Nanobody mutations at the surface of a plasmid stabilization protein

The target, a plasmid stabilization protein from Verrucomicrobiae: MTYEFHPAAEQEYADAAHWYEDQVEGLGGRFAAAIGQAVMSILKEPGRFQHLGDGLRVFRLNRWPYKLYYGYDQGGSHIRIVCVMHQKRQPEYWMERLRR

The starting nanobody: QVQLVETGGGLVQTGGSLRLSCKASGRTSLIQNMGWFRQAPGKERDFVAKIILYSDETTYADSVKGRFTISRDNASNMVYLLMNNLKPEDTAVYYCAATESLSNVVYDDEDYDYWGQGTQVTVSS

The site spanned the target's N-terminal strand, around Tyr3, and helical surfaces carrying Tyr13, His18, Glu21, Asp22 and Met40. The nanobody's CDR3 loop lay along the strand, CDR1 faced the acidic Glu21 and Asp22, and CDR2 rested near Met40. Numbering is sequential along each chain, rather than by an antibody scheme. All structures and effects on binding were computed, and none has been tested experimentally.

Variant 1. Phenylalanine went in place of the nanobody's Leu53, a CDR2 residue with no persistent target contact. The variant was predicted to bind better and became the best design so far. The ring made no lasting contact either, so the interface offered no explanation.

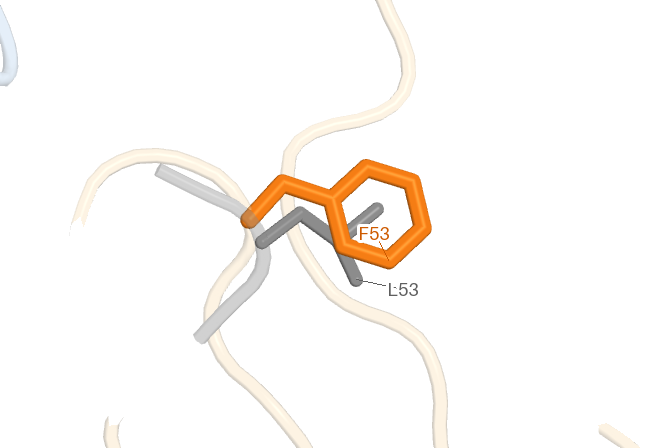
Phenylalanine in place of Leu53, with the old side chain gray and the new one orange; target residues, blue in these close-ups, are too distant to appear. Dashes in these pictures mark polar contacts in a single prediction; the text goes by what most predictions agree on, which may be fewer bonds.

Variant 2. Proline replaced CDR3's Leu102, which packed against target Phe5, Tyr13 and Ile35 and hydrogen-bonded through its backbone to Tyr3. The mutation was predicted to be neutral and was not kept. Proline traded Ile35 for Glu10. Nanobody Gln32 gained hydrogen bonds to target Tyr13 and Ala32, while nanobody Tyr54 lost its bond to target Gln37, so the changes may have canceled out.

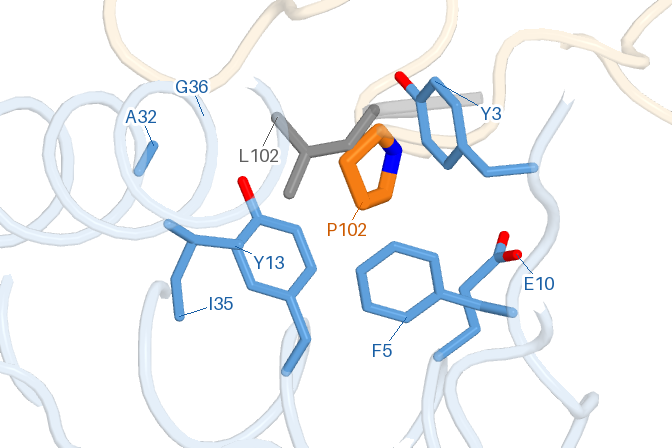
Proline in place of Leu102, with target Tyr3, Phe5, Glu10, Tyr13 and Ile35.

Variant 3. Phenylalanine took the place of CDR2's Tyr54, which lay against target Gly36 and Met40 and hydrogen-bonded to Tyr3 and Gln37. Predicted affinity increased, and the mutation was carried forward. The packing survived without the hydrogen bonds, suggesting that this largely nonpolar patch did not repay the cost of stripping water from a hydroxyl.

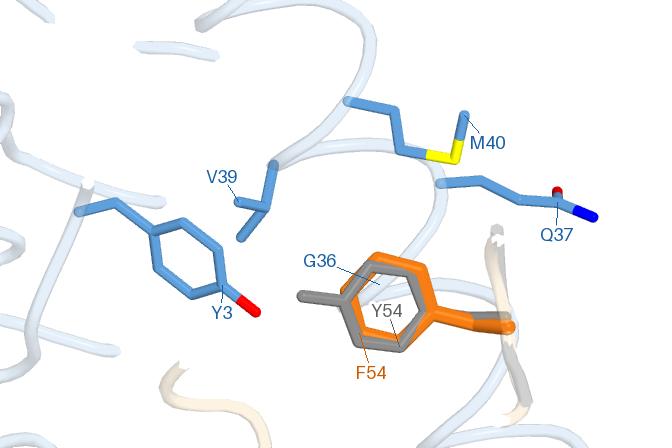
Phenylalanine in place of Tyr54, with target Tyr3, Gly36, Gln37 and Met40.

Variant 4. Proline was put in place of CDR3's Ser103, which only grazed target Tyr3 and Glu4. This variant underperformed in silico and was dropped. Proline made a backbone hydrogen bond to Tyr3, but the neighboring Leu102 and Asn104 each lost one to that residue. Its rigid ring probably disturbed the loop's alignment with the strand.

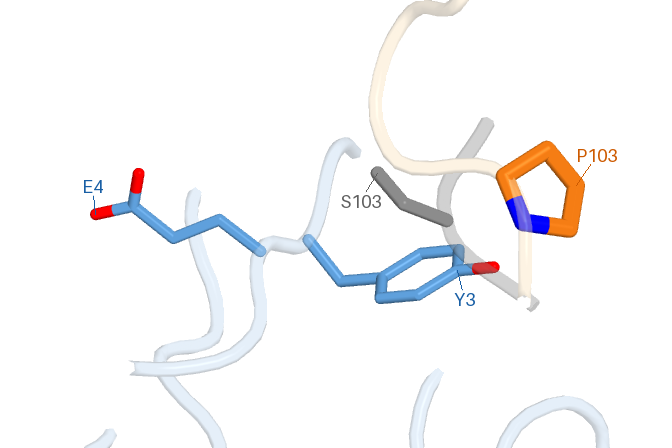
Proline in place of Ser103, with target Tyr3 and Glu4.

Variant 5. Tryptophan replaced the nanobody's Phe54, over target Gly36 and Met40, and methionine replaced Ser103, at the edge of Tyr3 and Glu4. The pair was predicted to bind more weakly and was set aside. Tryptophan kept the same partners and methionine packed against Glu4 and Phe5, but nanobody Ser55 lost touch with Met40. Added bulk may have shifted CDR2, though neither mutation could be singled out.

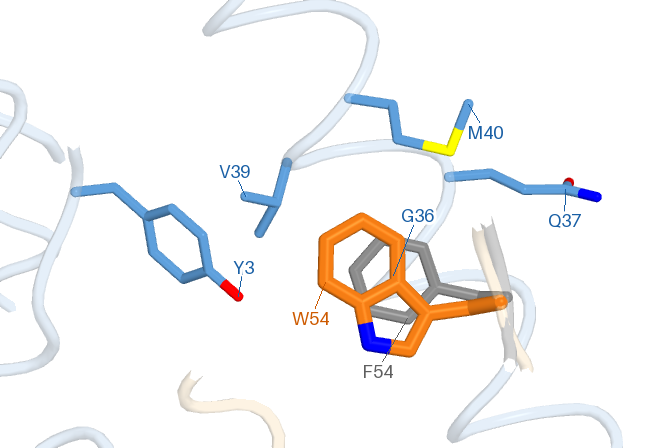
Tryptophan in place of Phe54, with target Tyr3, Gly36 and Met40.

Variant 6. Arginine went in place of CDR1's Ser29, which hydrogen-bonded to target Glu21. In CDR3, proline replaced Leu102, against target Phe5, Tyr13 and Ile35, and phenylalanine replaced Tyr107, which had no stable contact. The combination outperformed the best design so far in silico, and all three were kept. Arginine formed salt bridges with Glu21 and Glu25 and lay against Gly26 and Gly29. Proline again traded Ile35 for Glu10, Phe107 stayed uninvolved, and nanobody Ser103 gained a hydrogen bond to Phe5's backbone. Charge pairing was a plausible source of the gain, since proline alone had seemed neutral, but arginine was not tested separately.

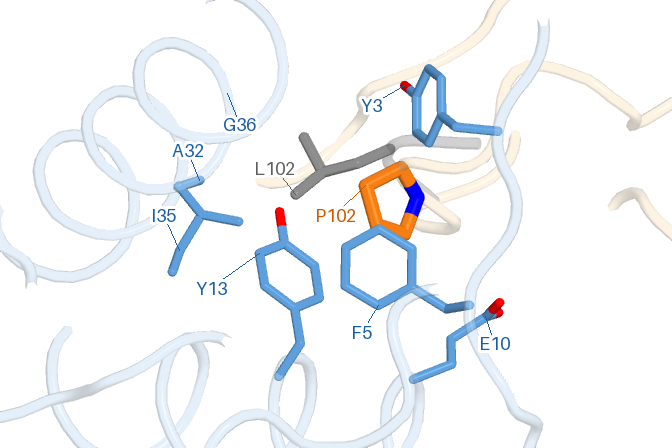
Proline in place of Leu102, with target Tyr3, Phe5, Glu10 and Tyr13.

Variant 7. Phenylalanine replaced the nanobody's Pro102, which nestled against target Phe5, Glu10 and Tyr13. Predicted affinity decreased, so proline stayed. The larger ring left Glu10 and reached Ala32, Ile35 and Gly36, while nanobody Arg27 and Arg29 gained packing on Glu21 and Glu25, respectively. More contact did not help, perhaps because a pocket suited to leucine or proline was cramped for an aromatic ring.

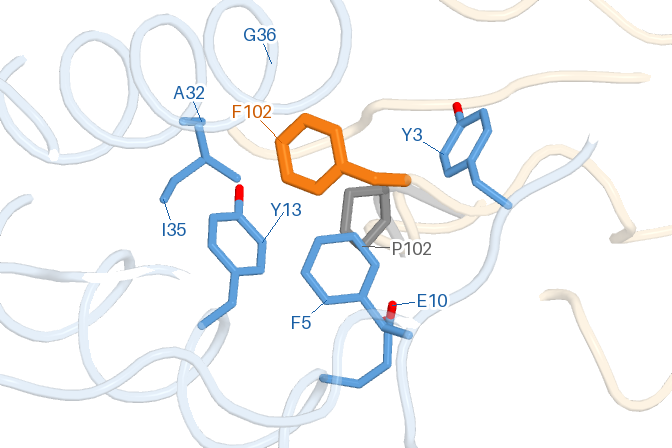
Phenylalanine in place of Pro102, with target Phe5, Tyr13, Ala32, Ile35 and Gly36.

Variant 8. Leucines went in place of CDR2's Ile52, which just brushed target Tyr3, and CDR3's Val106, which had no regular target partner. The variant was predicted to bind more tightly and became the best design so far. Leu52 packed against Tyr3, while Leu106 remained out of contact. Nanobody Phe54 also picked up target Ile35, and Asn104 picked up Thr2. Closer nonpolar packing may have helped, although this variant alone could not apportion credit.

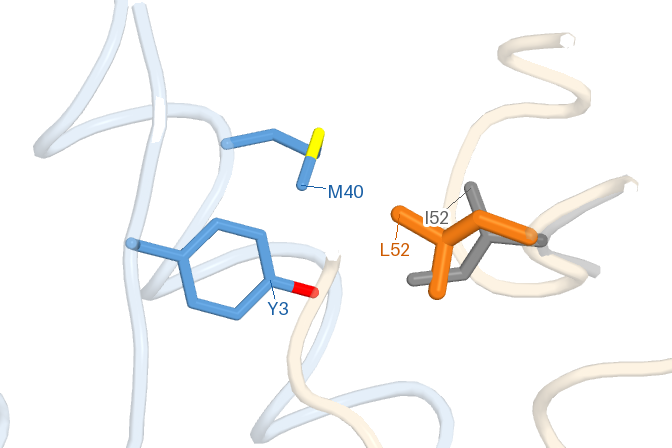
Leucine in place of Ile52, with target Tyr3 and Met40.

Variant 9. In CDR3, alanine replaced Ser101, glycine replaced Ser103, and tyrosine replaced Asn104. The serines had hydrogen-bonded to target Glu10 and Phe5's backbone, respectively, while asparagine packed against Thr2 and Tyr3 and bonded to Tyr3's backbone. The variant was predicted to bind far worse and was discarded. No reliable pose emerged. Removing these polar side chains together may have undone the loop's grip on the strand.

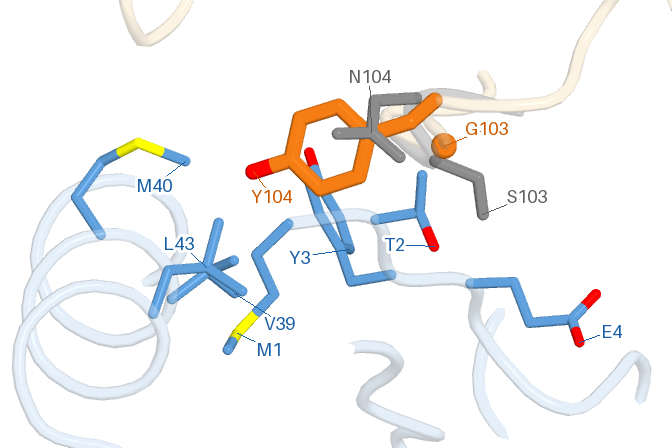
Tyrosine in place of Asn104 and glycine in place of Ser103, overlaid on the earlier design's pose near target Met1 through Glu4.

Variant 10. Isoleucine took the place of CDR3's Val105, which rested on target Thr2. Predicted affinity was essentially unchanged, and valine was retained. Isoleucine also reached Glu4 and His78, but extra carbon against such polar residues probably offered little.

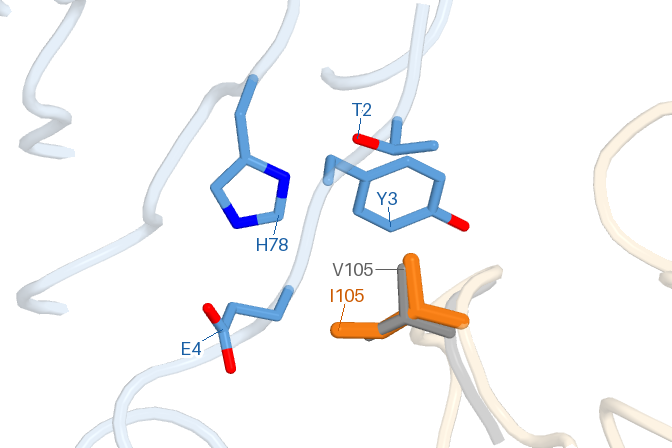
Isoleucine in place of Val105, with target Thr2, Glu4 and His78.

Variant 11. Isoleucine returned in place of the nanobody's Leu52, which packed against target Tyr3. The reversion was predicted to be deleterious, so leucine stayed. Contact with Tyr3 became marginal again. This isolated a contribution from Leu52, whose branch point farther from the backbone probably let it meet the ring better.

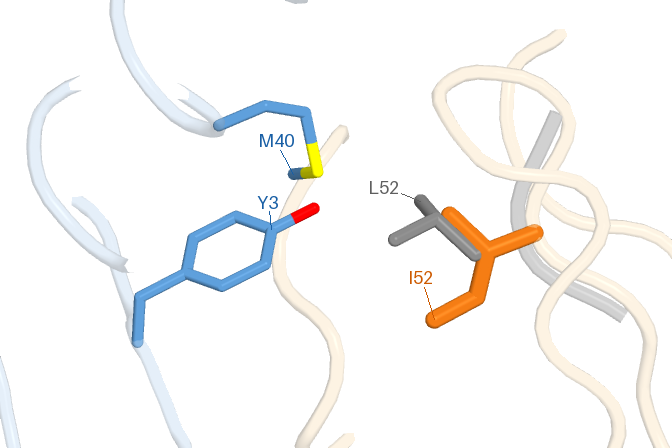
Isoleucine in place of Leu52, with target Tyr3 and Met40.

Variant 12. Glycine replaced CDR3's Ser101, which hydrogen-bonded to target Glu10. The mutation was predicted to be beneficial and was carried forward. Glycine scarcely reached Glu10, and nanobody Phe54 lost its contact with Ile35, so the contacts did not explain the gain. Glycine may have eased the backbone geometry beside Pro102.

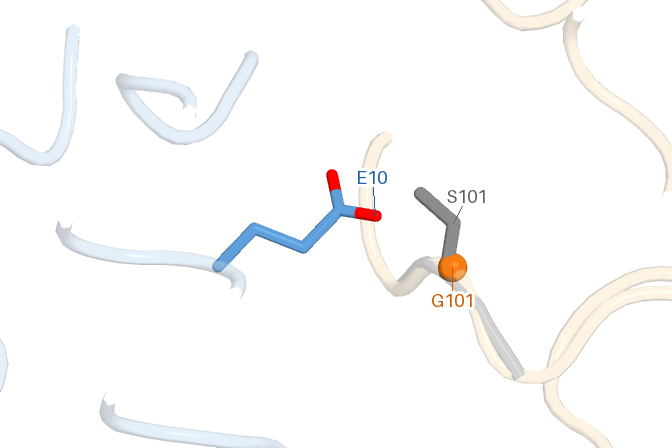
Glycine in place of Ser101, with target Glu10.

Variant 13. Alanine went in place of CDR2's Ser55, which leaned on target Met40. The variant was predicted to bind worse and was not kept. Alanine still touched Met40, leaving the loss unexplained by contacts; the hydroxyl may have supported the loop's shape.

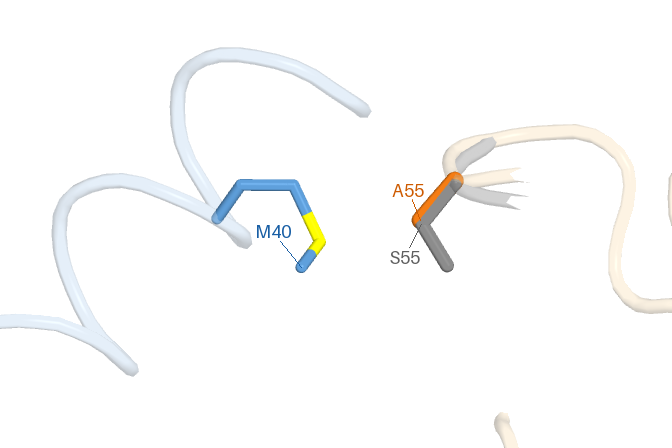
Alanine in place of Ser55, with target Met40.

Variant 14. Lysine replaced the nanobody's Arg29, which paired with target Glu21 and Glu25. Proline replaced Ser103, which bonded to Phe5's backbone, and leucine replaced Val105, which touched Thr2 and Glu4. Predicted affinity decreased sharply, and all three were abandoned. The complex could not be modeled with confidence. Proline was suspect after variant 4, but the other mutations may have contributed.

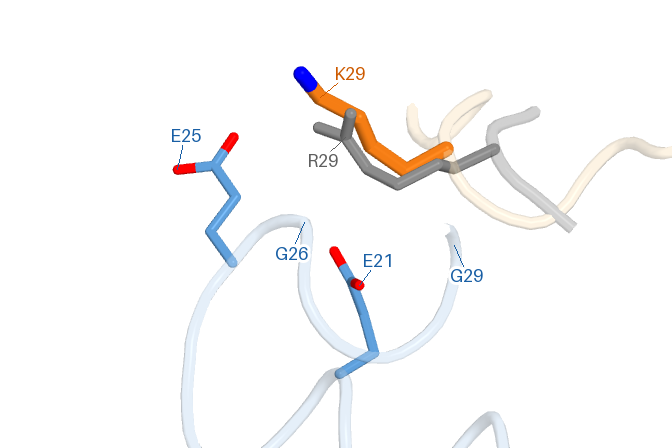
Lysine in place of Arg29, with target Glu21, Glu25, Gly26 and Gly29.

Variant 15. Alanine replaced the nanobody's Arg29, the partner of target Glu21 and Glu25. Glutamine replaced Leu30, which packed against Ala17, His18 and Gly28, and glycine replaced Ser55, beside Met40. The variant badly underperformed in silico and was dropped. It had no dependable pose, and lost charge pairing, lost packing or a looser CDR2 could each have played a part.

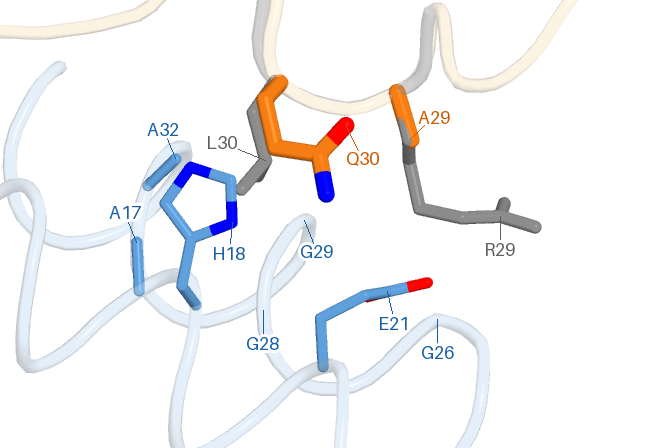
Glutamine in place of Leu30 and alanine in place of Arg29, overlaid on the earlier design's pose near target Ala17, His18, Glu21 and Gly28.

Variant 16. Glutamine alone went in place of CDR1's Leu30, seated against target Ala17, His18 and Gly28. It was predicted to bind much more weakly, and leucine stayed. With no convincing pose here either, this mutation was enough to account for the previous result. The small target residues probably formed a hollow that suited leucine but left an amide without partners.

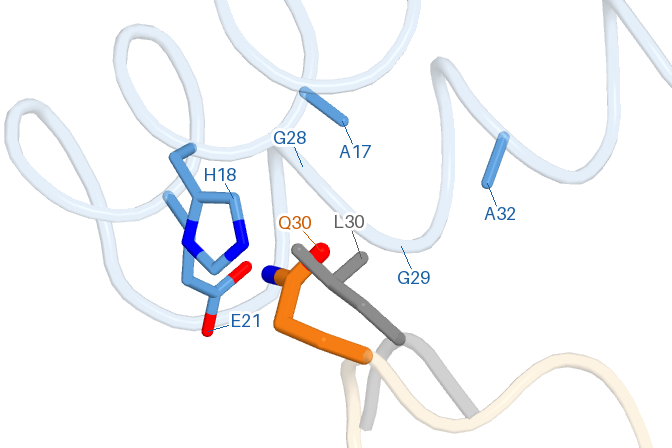
Glutamine in place of Leu30, overlaid on the earlier design's pose near target Ala17, His18 and Gly28.

Variant 17. Glutamate replaced CDR1's Arg27, which formed a salt bridge with target Asp22. The mutation was predicted to be strongly deleterious and was not adopted. No trustworthy pose was found. Reversing the charge presumably exchanged attraction for repulsion beside Asp22 and Glu21.

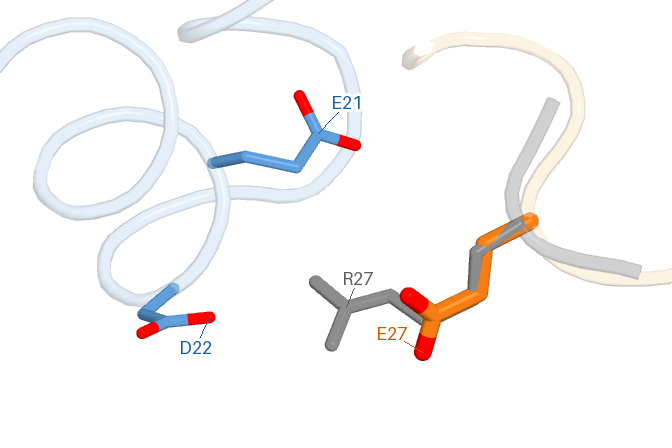
Glutamate in place of Arg27, overlaid on the earlier design's pose near target Glu21 and Asp22.

The best design overall was variant 12: QVQLVETGGGLVQTGGSLRLSCKASGRTRLIQNMGWFRQAPGKERDFVAKILFFSDETTYADSVKGRFTISRDNASNMVYLLMNNLKPEDTAVYYCAATEGPSNVLFDDEDYDYWGQGTQVTVSS

It carried Arg29, Leu52, Phe53, Phe54, Gly101, Pro102, Leu106 and Phe107. Its interface was modeled with confidence, and it was predicted to bind far better than the starting nanobody.

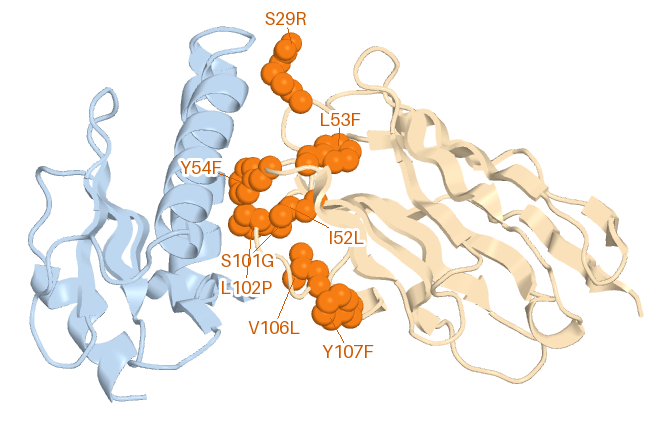
The final complex, with the target pale blue, the nanobody pale orange and side chains differing from the start as orange spheres.

Against this target, the predictions favored positive charge facing Glu21, Asp22 and Glu25, supplied by the nanobody's Arg27 and Arg29, with nonpolar Leu30 beside target Ala17 and Gly28. In CDR2 they favored leucine at 52 against target Tyr3, phenylalanine at 54 over Gly36, and serine at 55 beside Met40. In CDR3 they favored glycine at 101, proline or leucine at 102 against target Phe5 and Tyr13, and small polar residues at 103 and 104 to bond with the strand's backbone. Nanobody Glu100 bonded to target His18 but was never varied, and position 105 accepted valine or isoleucine. The predictions argued most strongly against negative charge at 27 and a polar amide at 30, and also against an aromatic ring at 102 or proline at 103.